The target is an HTH arsR-type domain-containing protein: MAVEPAPPSAPGHDHAAVARLLHALAEPHRLSMVHLLARSEHRVVDLTSELGLAQSTVSVHLATLRDAGLVDVRREGRSSWYRLARPEVAHILTDAERVVEATGGGSR

Our starting binder is an antibody Fv: VH: QVQLVQSGAEVKKPGASVKVSCKAFGYTFTHYLLHWVRQAPGQGLEWVGWIHPIFGDTRYAQKFQGRVTMTRDTSISTAYMELSRLRSDDTAVYYCARFKSGASPRARGYWGQGTMVTVSS VL: DIQMTQSPSSVSASVGDRVTIACQASQSVYDIFNWYQQRPGKAPQLLIYKGTNLHSGVPSRFSGSGSGTDFTLTINSLQPEDFATYYCQQHLNAPVTFGGGTKLEIK

Numbering runs sequentially along each chain, and we label binder residues VH or VL. All the structures and binding effects we discuss are computed, and none has been measured.

The target site is largely helical. One stretch presents Pro28, His29, Leu31, Ser32, His35 and Arg39, with Leu93 and Glu97 nearby. A loop carrying Arg43 then leads to a second stretch, from Val45 to Gly52. VH reaches both stretches, while VL sits around target Arg43, Val45 and Ser49. We compare each candidate with the reference, the best design so far.

## Candidate 1

We begin with VL Tyr30 to Leu, which is expected to reduce affinity sharply. The tyrosine rests against target Val45, and with leucine no reliable binding arrangement emerges. Being hydrophobic is apparently not enough here. We keep the starting design.

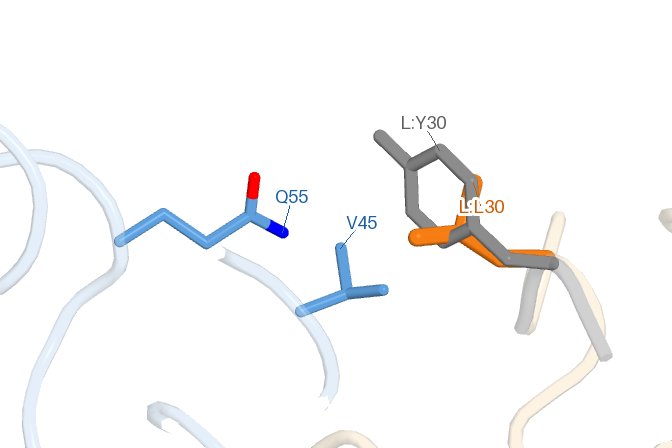
VL Tyr30 to Leu is overlaid on the reference pose near target Val45 and Gln55, with the old side chain gray, the new one orange and target residues blue. Only one of the repeated predictions is pictured each time, with dashes for its possible hydrogen bonds; the description keeps to bonds found in a majority of the models.

## Candidate 2

Next come VH Tyr32 to Arg, VH Ser101 to His and VL Ile32 to Trp, together expected to reduce affinity greatly. The original residues meet target Arg39, Glu50 and Val45, respectively, and the candidate cannot be placed with confidence. Repulsion from target Arg39 or crowding by the larger rings might be responsible. The reference stands.

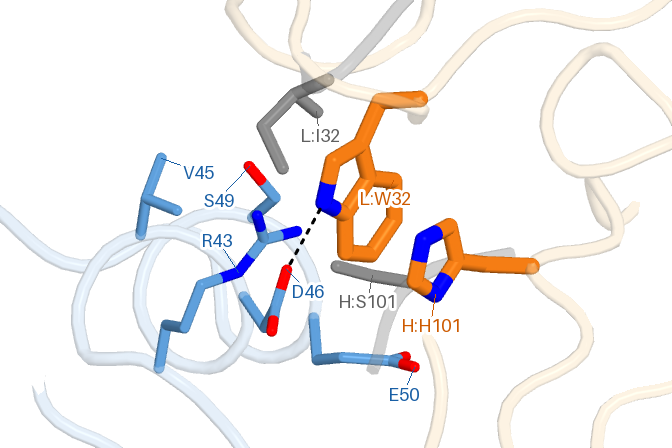
VL Ile32 to Trp and VH Ser101 to His appear with target Val45, Ser49 and Glu50.

## Candidate 3

VH His31 to Tyr is expected to leave affinity about the same. Both rings lie against target His35, and the tyrosine adds a hydrogen bond to target Glu97. That bond may only repay the cost of displacing water. We do not adopt this candidate.

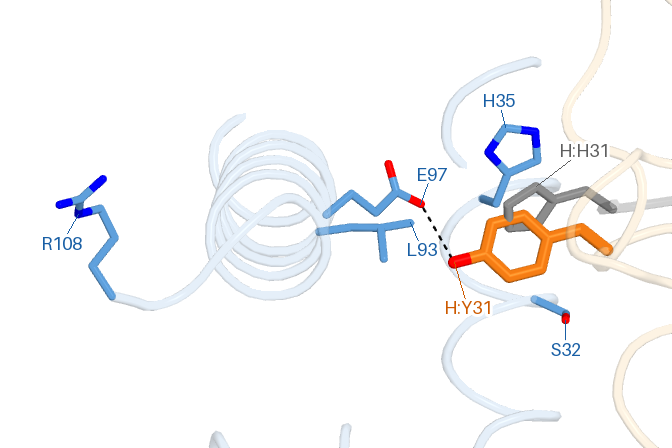
VH His31 to Tyr is shown beside target His35 and Glu97.

## Candidate 4

We combine VH Tyr32 to His, VH Arg59 to Ser, VH Ala103 to Gln and VL Ile32 to Met, and expect much lower affinity. In the reference, VH Tyr32 hydrogen-bonds to target Arg39 and VL Ile32 meets target Val45, while the other two only graze the surface. Without a dependable new pose we cannot locate the fault, and we discard all four.

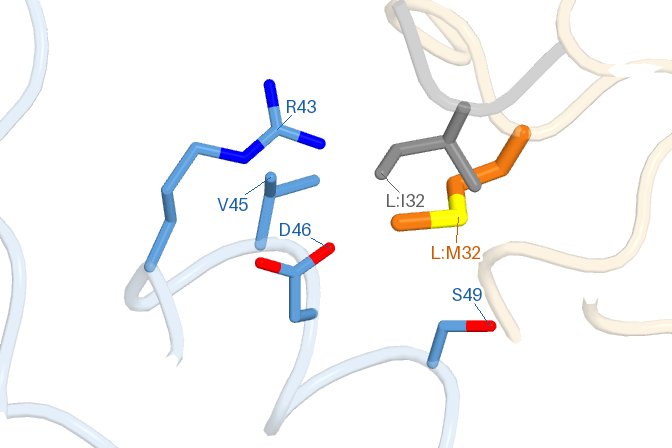
VL Ile32 to Met appears among target Arg43, Val45, Asp46 and Ser49.

## Candidate 5

VH Ile54 to Phe, in CDR-H2, is expected to enhance affinity. Isoleucine hardly reaches target Ser32, whereas phenylalanine settles against target Pro28. Aromatic faces pair well with proline rings, which plausibly explains the gain. This becomes the reference.

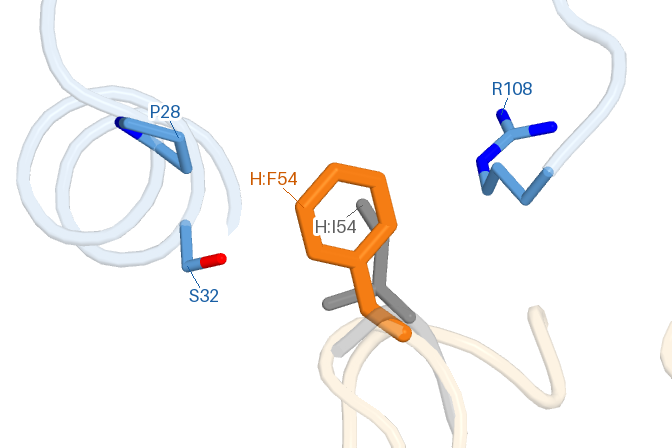
VH Ile54 to Phe is shown with target Pro28 and Ser32.

## Candidate 6

Next door, VH Phe55 to Met is expected to enhance affinity. Methionine keeps the contacts with target Pro28 and His29, and VH Phe54 now also reaches target Leu31. The flexible chain may give its neighbor room to settle. We carry the change forward.

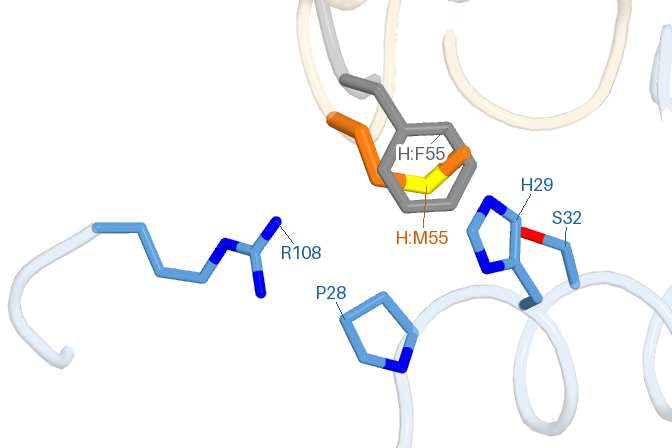
VH Phe55 to Met appears beside target Pro28 and His29.

## Candidate 7

With VH His31 to Tyr, VH His52 to Phe and VH Ala107 to Asp, we expect enhanced affinity. VH Tyr31 keeps target His35 and now nestles among target Leu31, Ser32, Leu93 and Glu97, with a hydrogen bond to Glu97 and a backbone hydrogen bond to Ser32. VH Phe52 covers target Pro28, His29 and Ser32, where histidine made little contact.

In CDR-H3, VH Asp107 forms a salt bridge with target Arg39, where alanine had no steady partner. Meanwhile, VH Tyr32 moves its hydrogen bond from that arginine to target His35. Since the tyrosine change was neutral alone, the gain probably depends on its companions or its updated surroundings. All three changes enter the reference.

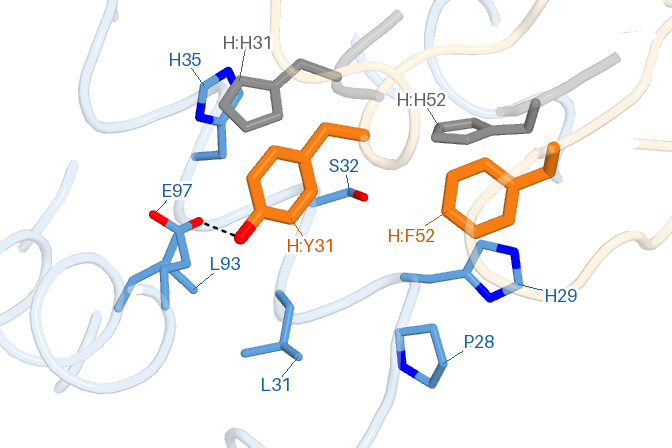
VH His31 to Tyr and VH His52 to Phe are shown with target Pro28, Ser32, His35 and Glu97.

## Candidate 8

VH Leu33 to Met, VL Asp31 to Trp, VL Lys50 to Trp and VL His91 to Tyr are expected to reduce affinity severely. In the reference, VH Leu33 touches target Glu50 and Leu51, VL Asp31 pairs with target Arg43, and VL His91 hydrogen-bonds to target Ser49. No convincing complex emerges, perhaps because bulky rings displace those polar pairings. We keep none of these.

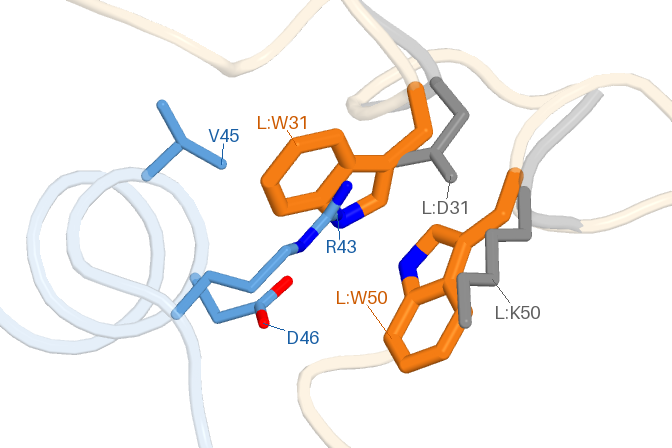
VL Asp31 to Trp and VL Lys50 to Trp are overlaid on the reference pose near target Arg43, Val45 and Asp46.

## Candidate 9

For VH Phe52 to Asn, VH Phe54 to Leu, VH Met55 to Phe and VH Arg108 to Lys, the expected drop in affinity is large. The asparagine only skims the target, the leucine keeps target Pro28 but loses Leu31, and VH Tyr31 loses target Leu31 and Ser32. VH Phe55 adds target His29, while VH position 108 has no steady contact either way. Thinner packing seems the likely cause, and the reference stays.

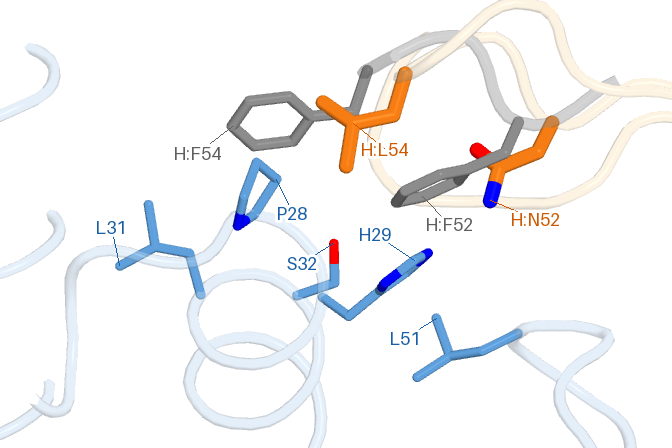
VH Phe52 to Asn and VH Phe54 to Leu appear with target Pro28, His29, Leu31 and Ser32.

## Candidate 10

A single change, VH Ser101 to Met, is expected to reduce affinity greatly. Methionine touches target Ser49 and Glu50 but gives up serine's hydrogen bond to the latter. Farther away, VH Tyr31 loses target Leu31 and Leu93, and VH Tyr32 loses target Leu36, suggesting that the extra bulk shifts CDR-H1. We retain serine.

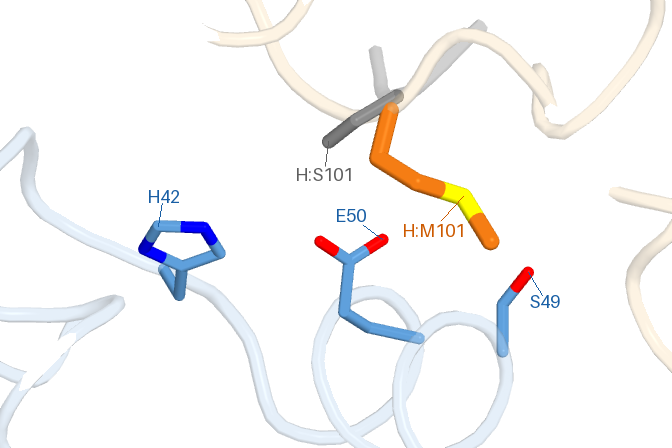
VH Ser101 to Met is shown with target His42, Ser49 and Glu50.

## Candidate 11

Now take VH Phe52 to Gln, VH Phe54 to Glu and VL Ile32 to Ala, for which expected affinity falls steeply. Polar groups replace both rings around target Pro28, and the side chain against target Val45 shrinks. Lost hydrophobic packing is a reasonable guess, although the new pose is too uncertain to confirm it. The reference is unchanged.

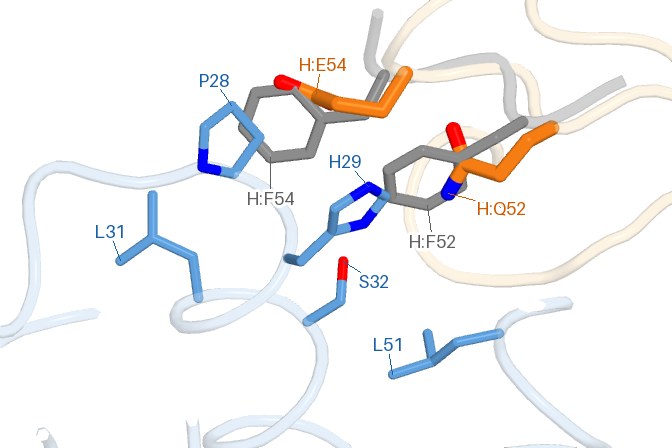
VH Phe52 to Gln and VH Phe54 to Glu appear near target Pro28, His29 and Leu31.

## Candidate 12

VH Trp50 to Leu, VH Ala103 to Tyr, VL Tyr30 to Trp and VL Asp31 to His are expected to reduce affinity sharply. The reference's VH Ala103 fits against target His42 and Asp46, with a backbone hydrogen bond to target Ser40, so tyrosine may be too large. The other changes put contacts with target Gly52, Val45 and Arg43 at risk. No trustworthy pose separates these possibilities, and we set the candidate aside.

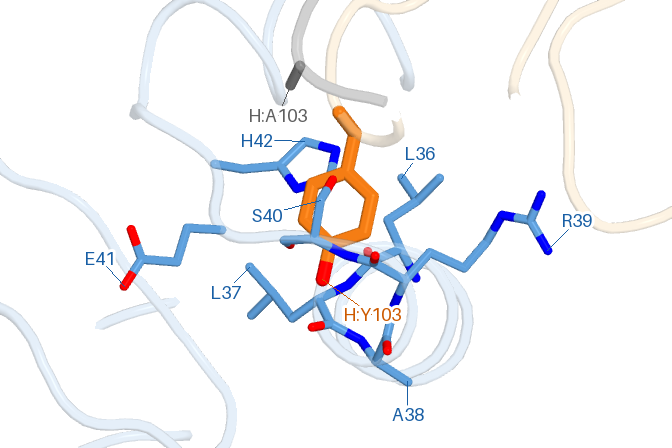
VH Ala103 to Tyr is overlaid on the reference pose beside target Ser40, Glu41 and His42.

## Candidate 13

Together, VH Thr30 to Ala, VH Leu34 to Met, VH Met55 to Ile and VL Tyr30 to Asp are expected to enhance affinity. The first two new residues have no lasting target contact, and VH Ile55 stays against target Pro28. VL Asp30 trades packing against target Val45 for a salt bridge with target Arg43, joining VL Asp31. Leucine could offer no such compensation, which may explain the contrast, though the aspartate is not tested alone. We adopt all four.

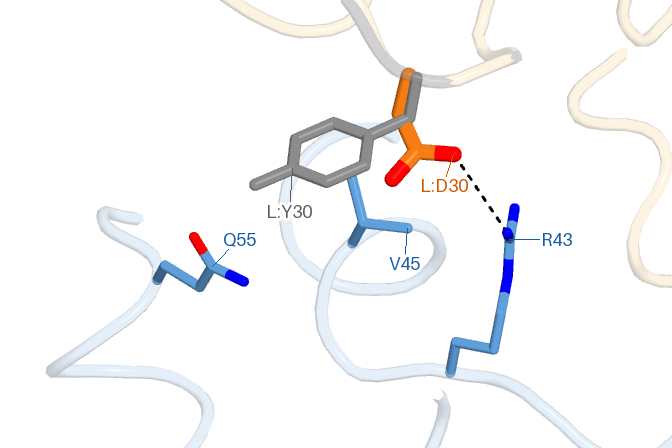
VL Tyr30 to Asp is shown with target Arg43, Val45 and Gln55.

## Candidate 14

From VH Tyr31 to Leu, VH Leu33 to Asn and VH Pro105 to Ser, we expect greatly reduced affinity. Of the tyrosine's partners, leucine keeps only target His35. The asparagine exchanges packing against target Glu50 and Leu51 for a hydrogen bond to the Glu50 backbone, and VH position 105 remains peripheral. VH Tyr32 also loses target His35. New backbone hydrogen bonds from CDR-H3 apparently cannot compensate, so we keep the reference.

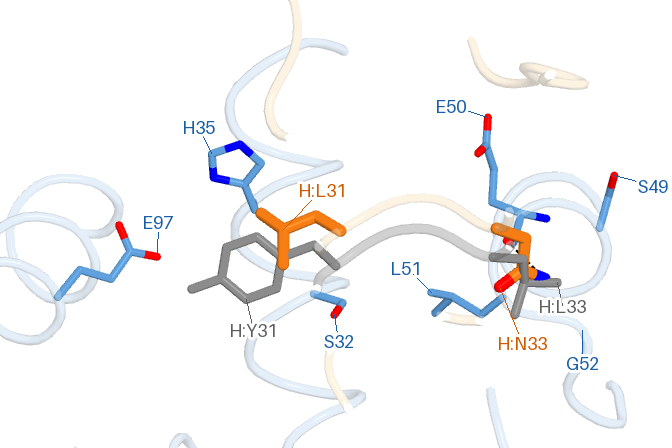
VH Tyr31 to Leu and VH Leu33 to Asn appear with target His35, Glu50, Leu51 and Glu97.

## Candidate 15

VH Phe52 to Asn, VH Phe54 to Glu and VL Ile32 to Val are expected to reduce affinity. Valine still meets target Val45, but the asparagine makes only glancing contact, and VH Tyr31 again loses target Leu31 and Ser32. The glutamate leaves target Pro28 and Leu31 to hydrogen-bond with target Ser32, close to the like charge of target Glu97. Lost packing and repulsion probably both contribute. The reference holds.

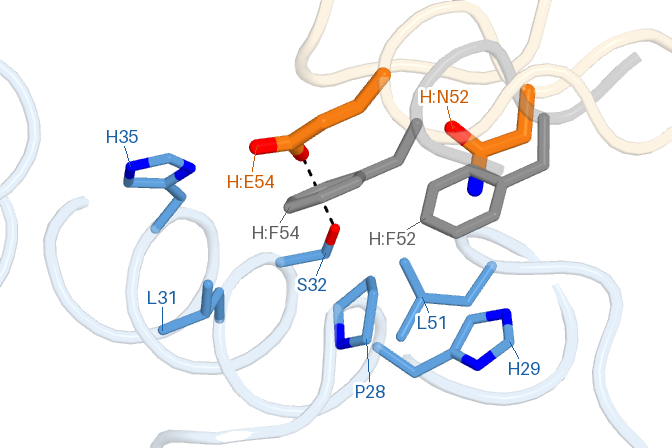
VH Phe54 to Glu and VH Phe52 to Asn are shown with target Pro28, His29, Leu31 and Ser32.

## The resulting design

Candidate 13 is our best overall, carrying forward changes from candidates 5, 6 and 7, except that isoleucine supersedes VH Met55. Its interface is modelled with confidence, and its expected affinity is far above that of the start.

Here is its sequence: VH: QVQLVQSGAEVKKPGASVKVSCKAFGYTFAYYLMHWVRQAPGQGLEWVGWIFPFIGDTRYAQKFQGRVTMTRDTSISTAYMELSRLRSDDTAVYYCARFKSGASPRDRGYWGQGTMVTVSS VL: DIQMTQSPSSVSASVGDRVTIACQASQSVDDIFNWYQQRPGKAPQLLIYKGTNLHSGVPSRFSGSGSGTDFTLTINSLQPEDFATYYCQQHLNAPVTFGGGTKLEIK

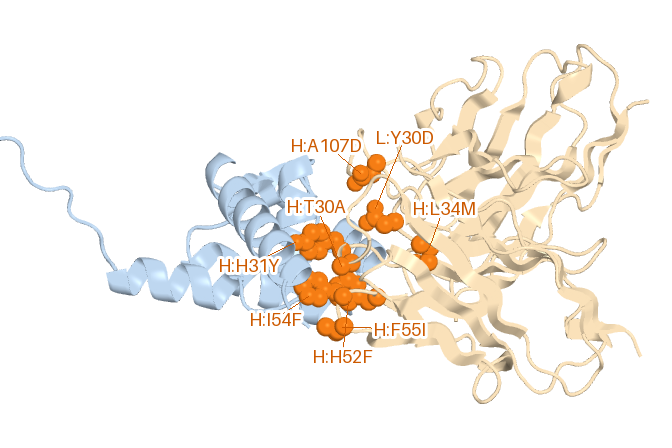
The final complex shows the target in pale blue and the binder in pale orange, with side chains that differ from the start as orange spheres.

So what does this target want? The predictions favor aromatic packing along its first stretch: VH Phe52 and Phe54 over the target surface from Pro28 to Ser32, and VH Tyr31 and Tyr32 around target His35. At VH position 55, they prefer a nonaromatic hydrophobic residue. They also favor acidic partners for the arginines, VH Asp107 for target Arg39 and VL Asp30 and Asp31 for target Arg43, although that evidence comes from combined changes.

Elsewhere, the favored designs keep a small hydrogen-bonding serine at VH 101, a compact alanine at VH 103 and VL His91 against target Ser49, with hydrophobic support from VH Leu33, VH Trp50 and VL Ile32. The predictions argue against enlarging those small CDR-H3 residues, placing leucine at VL 30, or trading the CDR-H2 phenylalanines for polar side chains, even when a new hydrogen bond comes with the trade.